The target, a DUF4279 domain-containing protein: MIDELRLSVLLRGEMFSPKEAENITGLRLQDKLELGEISPRGRYRGKPIPYGTAQLEVPAEIPYDDRLMWIVRALEVNLKQLYECGAEETRVYAGYFYKDQCNFGFSKEELSAIAKLNIDFDISCYDMSDEDEE

The starting binder, a nanobody (VHH): EVQLVESGGGVVQPGGSLRLSCAASGSNFDVRSMYWYRQAAGIERELIATISSRGRADYVDSVKGRFTISRDNSENTMYLQMNSLRAEDTGLYYCAAWILVGSTYSKYWGQGTLVTVSS

Folding the sequences together gives this model.
């Protein structure tokens, strides 16, 4: 794996119910936890989680160039309802896995579209240069 | 309302070439990523080539170097140039695309076009 952009949306809130959000929006969410469920991961591993949380992942078949707009369109339709379900923290996470030089960008159309959603967009870059390539 | 229609299939000898087309038609739509799949008899449909909205192509190993995917966004049409055809390339070739219609983003499929490679 040489250069890969992975995109997802974090949905989280004290009153957020992923199951209710799926029912209202029709979105298929991943890594769902309801308030009080025992968390399998992260800070609260093995403990009741003090909020609801889920991820919206881009379908794996979507090519790199089309992933951000897929998220934008999914959220444009559903963001108000997700907020009403308690997703008070909504943010896009981009993980970029690269060798040698971290080179990626977004078009002016993509930047304009994501900005209209008024949500945080976090980027993490992971240098894969010391790993054996398979 | 939005339709993908393949064309260009036919019968060709080993070593020959064919060019497939896939046109999107309808109203108020935006075609994003597009795909070619093929299905040989008795085998599940397999993805063979992908092209992003910006024209970035990707291929499975079995067709790399022989097949070229391309698109003309002004015509909402995708192409597959198939060269050095082999008997194992015989099958139904399906076009697919992720298309935005209004506010809904969905995957659409064509009906398929038959390619037969035989002497």
């Amino acid at each position: 794996m040489i250069d890969e952009l992975r995109l997802s949306v974090l949905l989280r809130g004290e009153m957020f119910s992923p199951k209710e959000a799926e029912n209202i929006t029709g979105l298929r969410l991943q890594d769902k936890l309801e308030l009080g469920e025992i968390s399998p991961r992260g800070r609260y591993r093995g403990k009741p989680i003090p909020y609801g949380t889920a991820q919206l992942e881009v379908p794996a078949e979507i090519p790199y160039d089309d992933r951000l707009m897929w998220i934008v369109r999914a959220l444009e339709v559903n963001l108000k309802q997700l907020y009403e379900c308690g997703a008070e923290e909504t943010r896009v996470y981009a993980g970029y896995f690269y060798k040698d030089q971290c080179n990626f960008g977004f078009s002016k159309e993509e930047l304009s579209a994501i900005a209209k959603l008024n949500i945080d967009f976090d980027i993490s870059c992971y240098d894969m240069s010391d790993e054996d390539e398979e | 309302e939005v339709q993908l229609v393949e064309s260009g299939g036919g019968v060709v000898q080993p070593g020959g070439s064919l060019r497939l087309s896939c046109a999107a038609s309808g109203s108020n739509f935006d075609v994003r990523s597009m795909y070619w799949y093929r299905q040989a008899a008795g085998i599940e449909r397999e993805l063979i080539a992908t092209i992003s909205s910006r024209g970035r192509a990707d291929y499975v190993d079995s067709v790399k170097g022989r097949f070229t995917i391309s698109r003309d966004n002004s015509e909402n049409t995708m192409y597959l140039q198939m060269n050095s055809l082999r008997a194992e390339d015989t099958g139904l070739y399906y076009c697919a695309a992720w298309i935005l219609v209004g506010s809904t983003y969905s995957k659409y499929w064509g009906q398929g076009t038959l390619v037969t490679v035989s002497s």

The site combined a target loop, running from Pro59 to Pro63, with a helical surface bearing Asp65, Asp66, Trp70 and Arg73. The nanobody's CDR1 reached Glu61, Pro63 and Asp66, its CDR2 met Pro63 and the acidic Asp65, Asp66 and Glu110, and its CDR3 stretched from the loop to Trp70 and Arg73. Residues are numbered sequentially along each chain, not by an antibody scheme.

All structures were computed models, and all outcomes were predictions drawn from them. Each candidate was compared with the reference, the best design up to that point.

## Candidate 1: L100D

With L100D, recognition of the target was predicted to improve. Binder Leu100 had rested against target Arg73. Aspartate kept that contact and added a salt bridge, while the backbone of binder Gly102 gained a hydrogen bond to the same arginine. Charge pairing probably explained the gain, and this candidate became the reference.

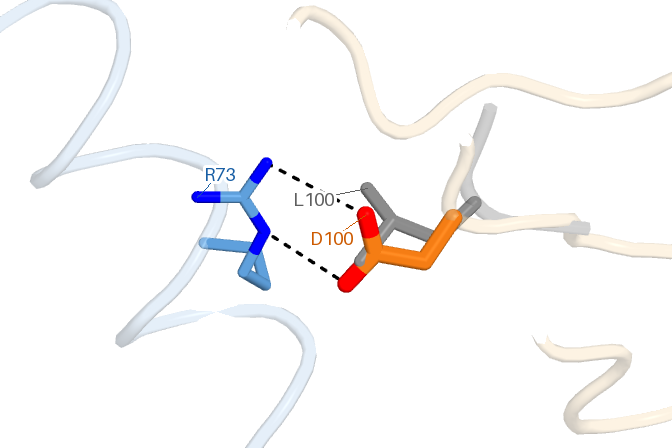
L100D beside target Arg73, with the old side chain in gray, the new one in orange and the target residue in blue. The close-ups each come from a single predicted structure, whose polar contacts are dashed; the text follows the consensus of the predictions, so the two can differ.

## Candidate 2: S33N+R54K+Y105K

The S33N+R54K+Y105K edits sharply reduced predicted affinity. In the reference, binder Ser33 lay against target Pro63, binder Arg54 paired with target Glu110, and binder Tyr105 covered target Trp70 and Arg73. The candidate could not be placed reliably on the target, so the loss could not be traced to one edit.

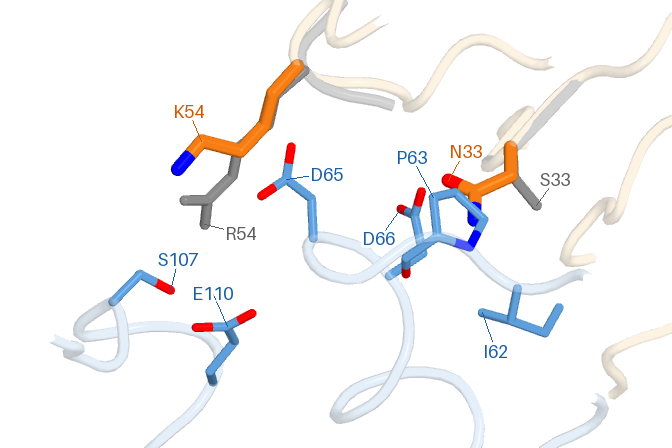
S33N and R54K, overlaid on the reference pose, near target Pro63, Asp65 and Glu110.

## Candidate 3: S52D+R54K

The computed binding outlook for S52D+R54K was strongly negative. Binder Ser52 had sat against target Pro63 and hydrogen-bonded to Asp65. No dependable complex emerged, but a carboxylate so near that aspartate would plausibly be repelled. R54K may also have contributed.

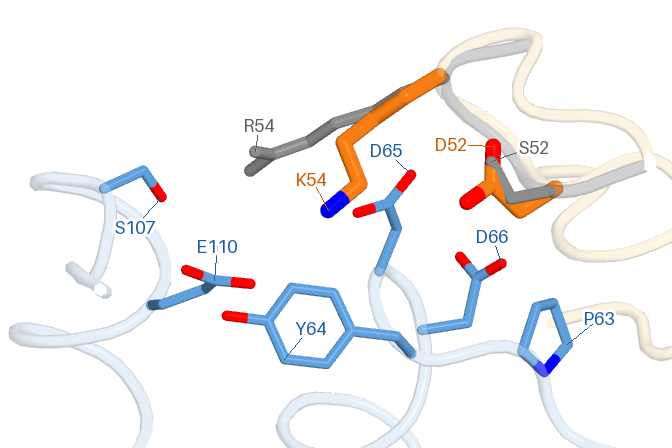
S52D and R54K, overlaid on the reference pose, near target Pro63, Asp65 and Glu110.

## Candidate 4: S53R+R56A+K107R

For predicted binding, S53R+R56A+K107R was highly detrimental. Binder Ser53 had held target Asp66 through backbone and side-chain hydrogen bonds, binder Arg56 had grazed target Tyr64 and Asp65, and binder Lys107 had paired with target Glu61. Arginine may have been too large for the serine's place, although the candidate's pose was uncertain and no edit was isolated.

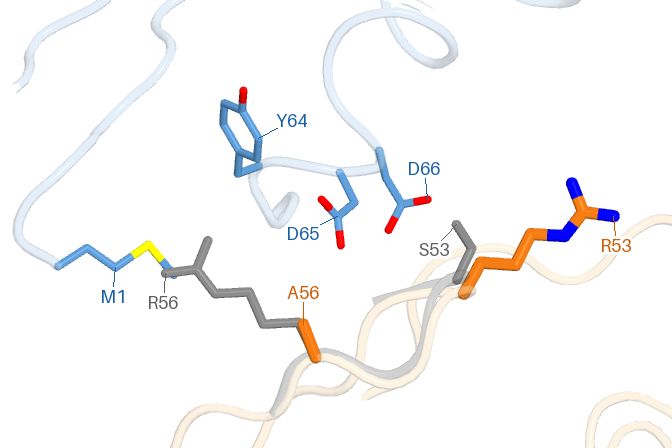
R56A and S53R, overlaid on the reference pose, near target Tyr64, Asp65 and Asp66.

## Candidate 5: D100L+S106E

With D100L+S106E, recognition was expected to deteriorate. The restored binder Leu100 still touched target Arg73 but could not form the salt bridge, and binder position 106 made no lasting contact as either residue. A new hydrogen bond from binder Tyr37 to target Glu61 did not compensate. Read alongside the first candidate, the result pointed to the lost charge pair.

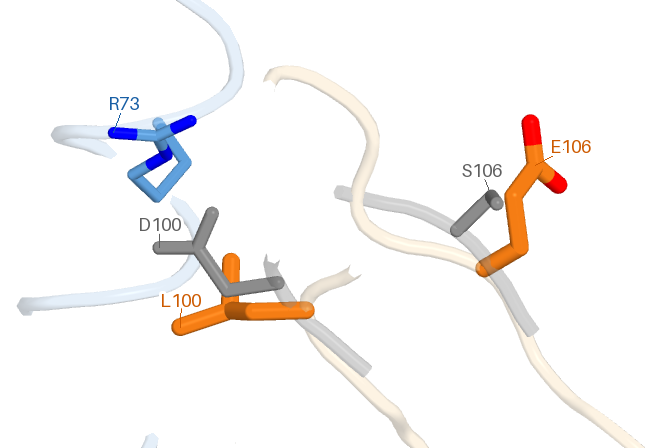
D100L and S106E, shown with target Arg73.

## Candidate 6: R54K+S103Y+Y105K

The R54K+S103Y+Y105K edits greatly reduced modelled affinity. Binder Ser103 had only brushed target Arg73 and Val77, whereas binder Arg54 and Tyr105 had supplied a salt bridge and aromatic packing. Lysine at 105 would remove the ring and bring positive charge toward target Arg73, but without a trustworthy pose this explanation remained tentative.

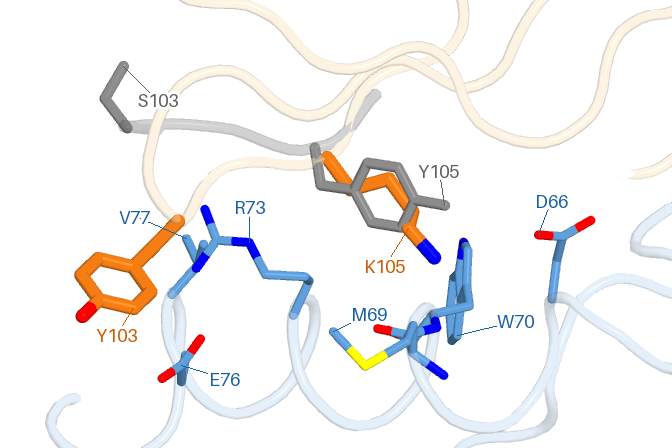
Y105K and S103Y, overlaid on the reference pose, near target Trp70, Arg73 and Val77.

## Candidate 7: S52N

The predicted binding outlook for S52N was strongly negative. This edit alone left the nanobody without a well-defined position on the target. Asparagine can donate hydrogen bonds, as binder Ser52 had done to target Asp65, so polarity was apparently not enough. The space beside target Pro63 probably required the shorter side chain.

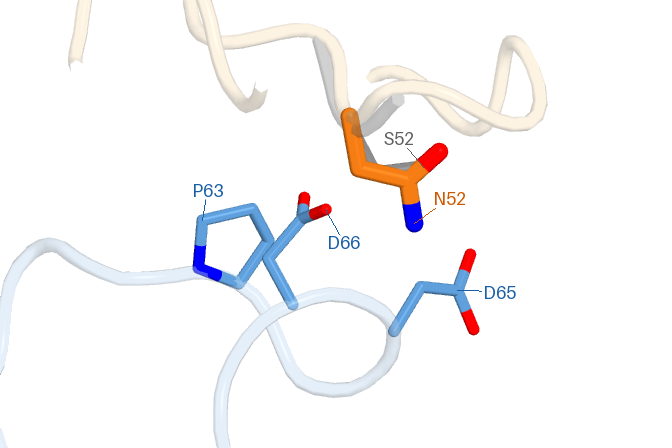
S52N, overlaid on the reference pose, near target Pro63, Asp65 and Asp66.

## Candidate 8: R56S+D100W

For modelled binding, R56S+D100W was severely detrimental. Binder Arg56 had been marginal to the interface, while binder Asp100 had paired with target Arg73. Exchanging that charge for a bulky indole was the likelier cause, though the edits were not separated and the resulting complex was unreliable.

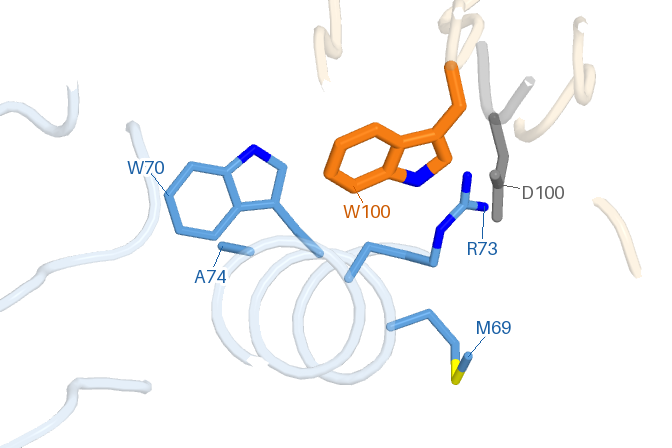
D100W near target Met69, Trp70, Arg73 and Ala74.

## Candidate 9: R54K+Y105I+K107Q

With R54K+Y105I+K107Q, recognition was predicted to weaken. Binder Lys54 and Gln107 only skimmed target Glu110 and Glu61, respectively, where salt bridges had been. Binder Ile105 retained target Arg73 but no longer covered Trp70. Nearby CDR2 packing also loosened, and binder Arg32 lay close to the like charge of target Arg73. Every edit gave up a contact, so the cost may have been shared.

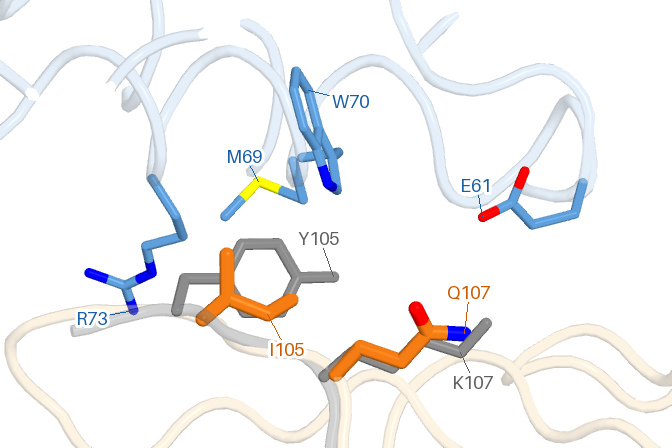
Y105I and K107Q near target Glu61, Trp70 and Arg73.

## Candidate 10: S52H+R54K

The S52H+R54K edits lowered computed affinity by a wide margin. No convincing pose was found. An imidazole ring probably fitted poorly where binder Ser52 had met target Pro63 and Asp65, and R54K may have disturbed the salt bridge to target Glu110.

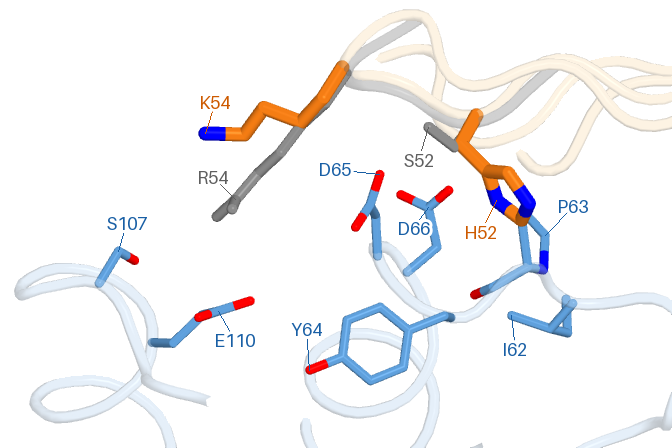
S52H and R54K, overlaid on the reference pose, near target Pro63, Asp65 and Glu110.

## Candidate 11: S33M

The modelled binding outlook for S33M was very unfavorable. Binder Ser33 had lain directly against target Pro63. Although methionine can pack well against proline, the candidate had no settled binding arrangement, which suggested too little room for a long side chain.

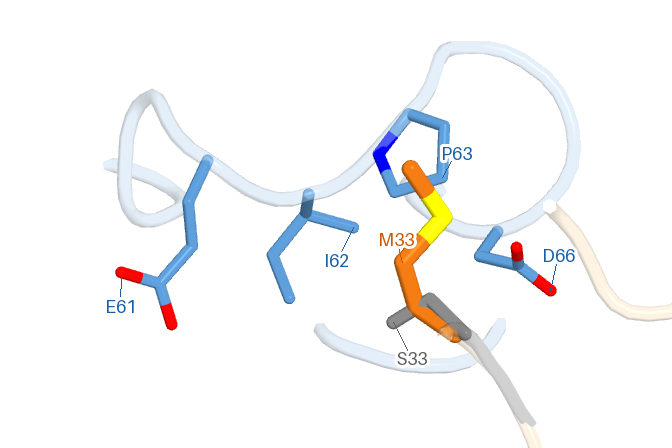
S33M, overlaid on the reference pose, near target Glu61, Pro63 and Asp66.

## Candidate 12: S52K

For predicted binding, S52K was highly detrimental. Lysine offered a charge complementary to target Asp65, the hydrogen-bond partner of binder Ser52, yet no credible complex resulted. Its length presumably outweighed any attraction.

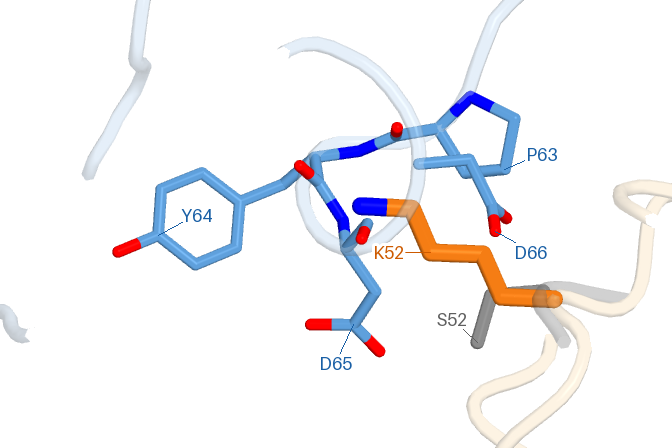
S52K, overlaid on the reference pose, near target Pro63, Asp65 and Asp66.

## Candidate 13: S52R

With S52R, recognition was expected to deteriorate sharply. The pose was again indeterminate. Acidic, neutral and basic replacements for binder Ser52 had all fared badly, and all were larger than serine. A close fit against target Pro63 and Asp65 was the simplest common explanation, and the L100D design remained the reference.

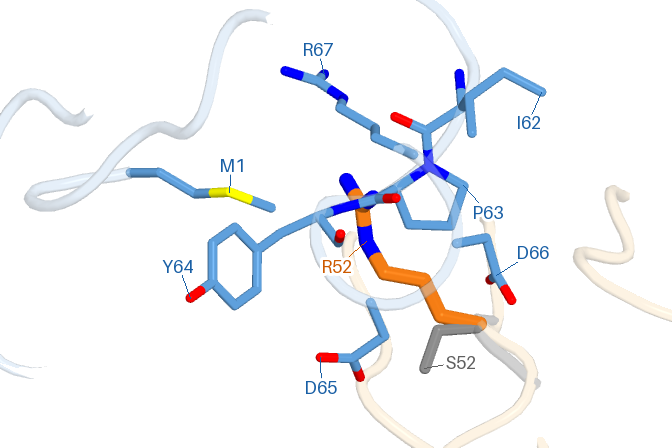
S52R, overlaid on the reference pose, near target Pro63, Asp65, Asp66 and Arg67.

## Candidate 14: Y35F+Y105F

The Y35F+Y105F edits enhanced predicted affinity. Each removed a hydroxyl and preserved a ring. Binder Phe35 stayed against target Glu61 but gave up the hydrogen bond to its backbone and the contact with Pro63. Binder Phe105 kept target Trp70 and Arg73 and also reached Ala74 and Val77, a nonpolar patch that plausibly suited it.

Elsewhere, binder Ser33 gained a hydrogen bond to target Asp66, some CDR2 packing was lost, and binder Arg32 approached target Arg73. Neither edit could be credited alone, and both passed into the new reference.

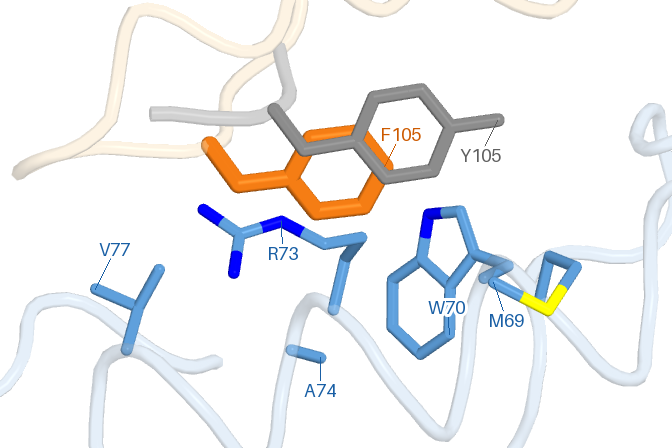
Y105F near target Trp70, Arg73, Ala74 and Val77.

## Candidate 15: F35V+T50R+R56K

The computed binding outlook for F35V+T50R+R56K was negative. Binder Val35 lost the ring's contact with target Glu61, and binder Lys56 only grazed target Asp65, where arginine had packed. Unlike the marginal threonine, binder Arg50 hydrogen-bonded to the target backbone at Ala60 and Glu61 and lay against Pro63, but it also neared the like charge of target Arg67.

Binder Arg32 and Tyr37 gained contacts, while binder Ser33 lost its bond to target Asp66. The losses and repulsion apparently outweighed the additions, and the reference stood.

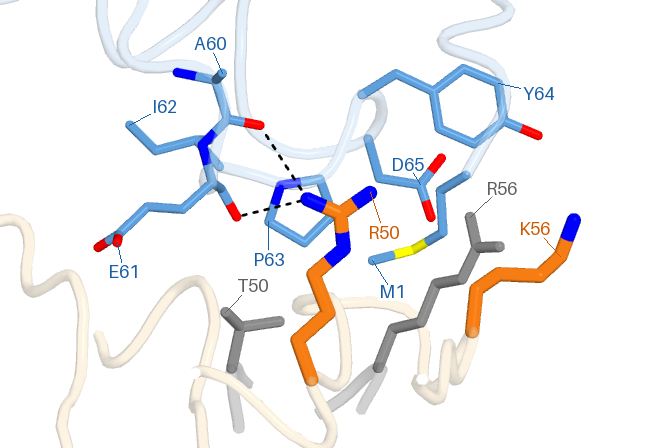
T50R and R56K near target Ala60, Glu61, Pro63 and Asp65.

## Candidate 16: N28I+R32L+D100L

For predicted binding, N28I+R32L+D100L was beneficial. Binder Arg32 had stood near the positive charge of target Arg73, whereas leucine settled against target Asp66, Met69 and Trp70. Binder position 28 made no persistent contact before or after.

Binder Leu100 still touched target Arg73, although its position's salt bridge and the hydrogen bond from binder Gly102 were lost. Binder Asp30 now paired with that arginine instead, which may explain why D100L was tolerated here but accompanied a decline in candidate 5. All three edits were retained, their individual effects unresolved.

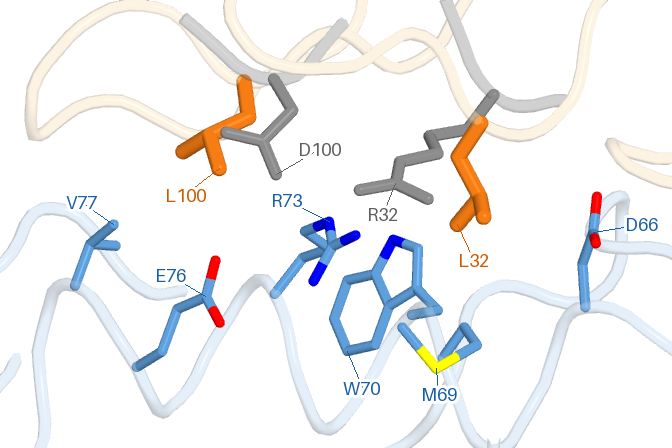
R32L and D100L near target Asp66, Met69, Trp70 and Arg73.

## The resulting design

Candidate 16 was the best overall and was predicted to bind far better than the starting nanobody, from which it differed by N28I+R32L+Y35F+Y105F.

Its sequence: EVQLVESGGGVVQPGGSLRLSCAASGSIFDVLSMFWYRQAAGIERELIATISSRGRADYVDSVKGRFTISRDNSENTMYLQMNSLRAEDTGLYYCAAWILVGSTFSKYWGQGTLVTVSS

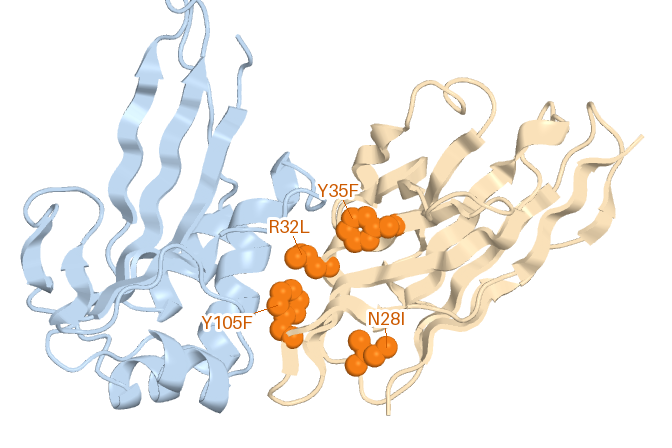
The final complex, with the target in pale blue, the binder in pale orange and the side chains that differ from the start as orange spheres.

## What the predictions favored

Beside target Pro63, Asp65 and Asp66, the predictions favored small hydrogen-bonding side chains: binder Ser33, Ser52 and Ser53. Around them, binder Arg54, Arg56 and Lys107 paired with target Glu110, Asp65 and Glu61, respectively. Binder Phe35 and the unedited Trp98 laid aromatic rings against the target loop.

Around target Trp70, the favored surface was nonpolar, supplied by binder Leu32 and Phe105. Target Arg73 appeared best served by an acidic partner, at either binder position 30 or 100.

The predictions argued most directly against larger residues at binder positions 52 and 33, where single edits were very costly. Combined edits also cautioned against bulk at binder position 53, tryptophan at 100, lysine at 54, loss of the rings at 35 and 105, and positive charge close to target Arg73.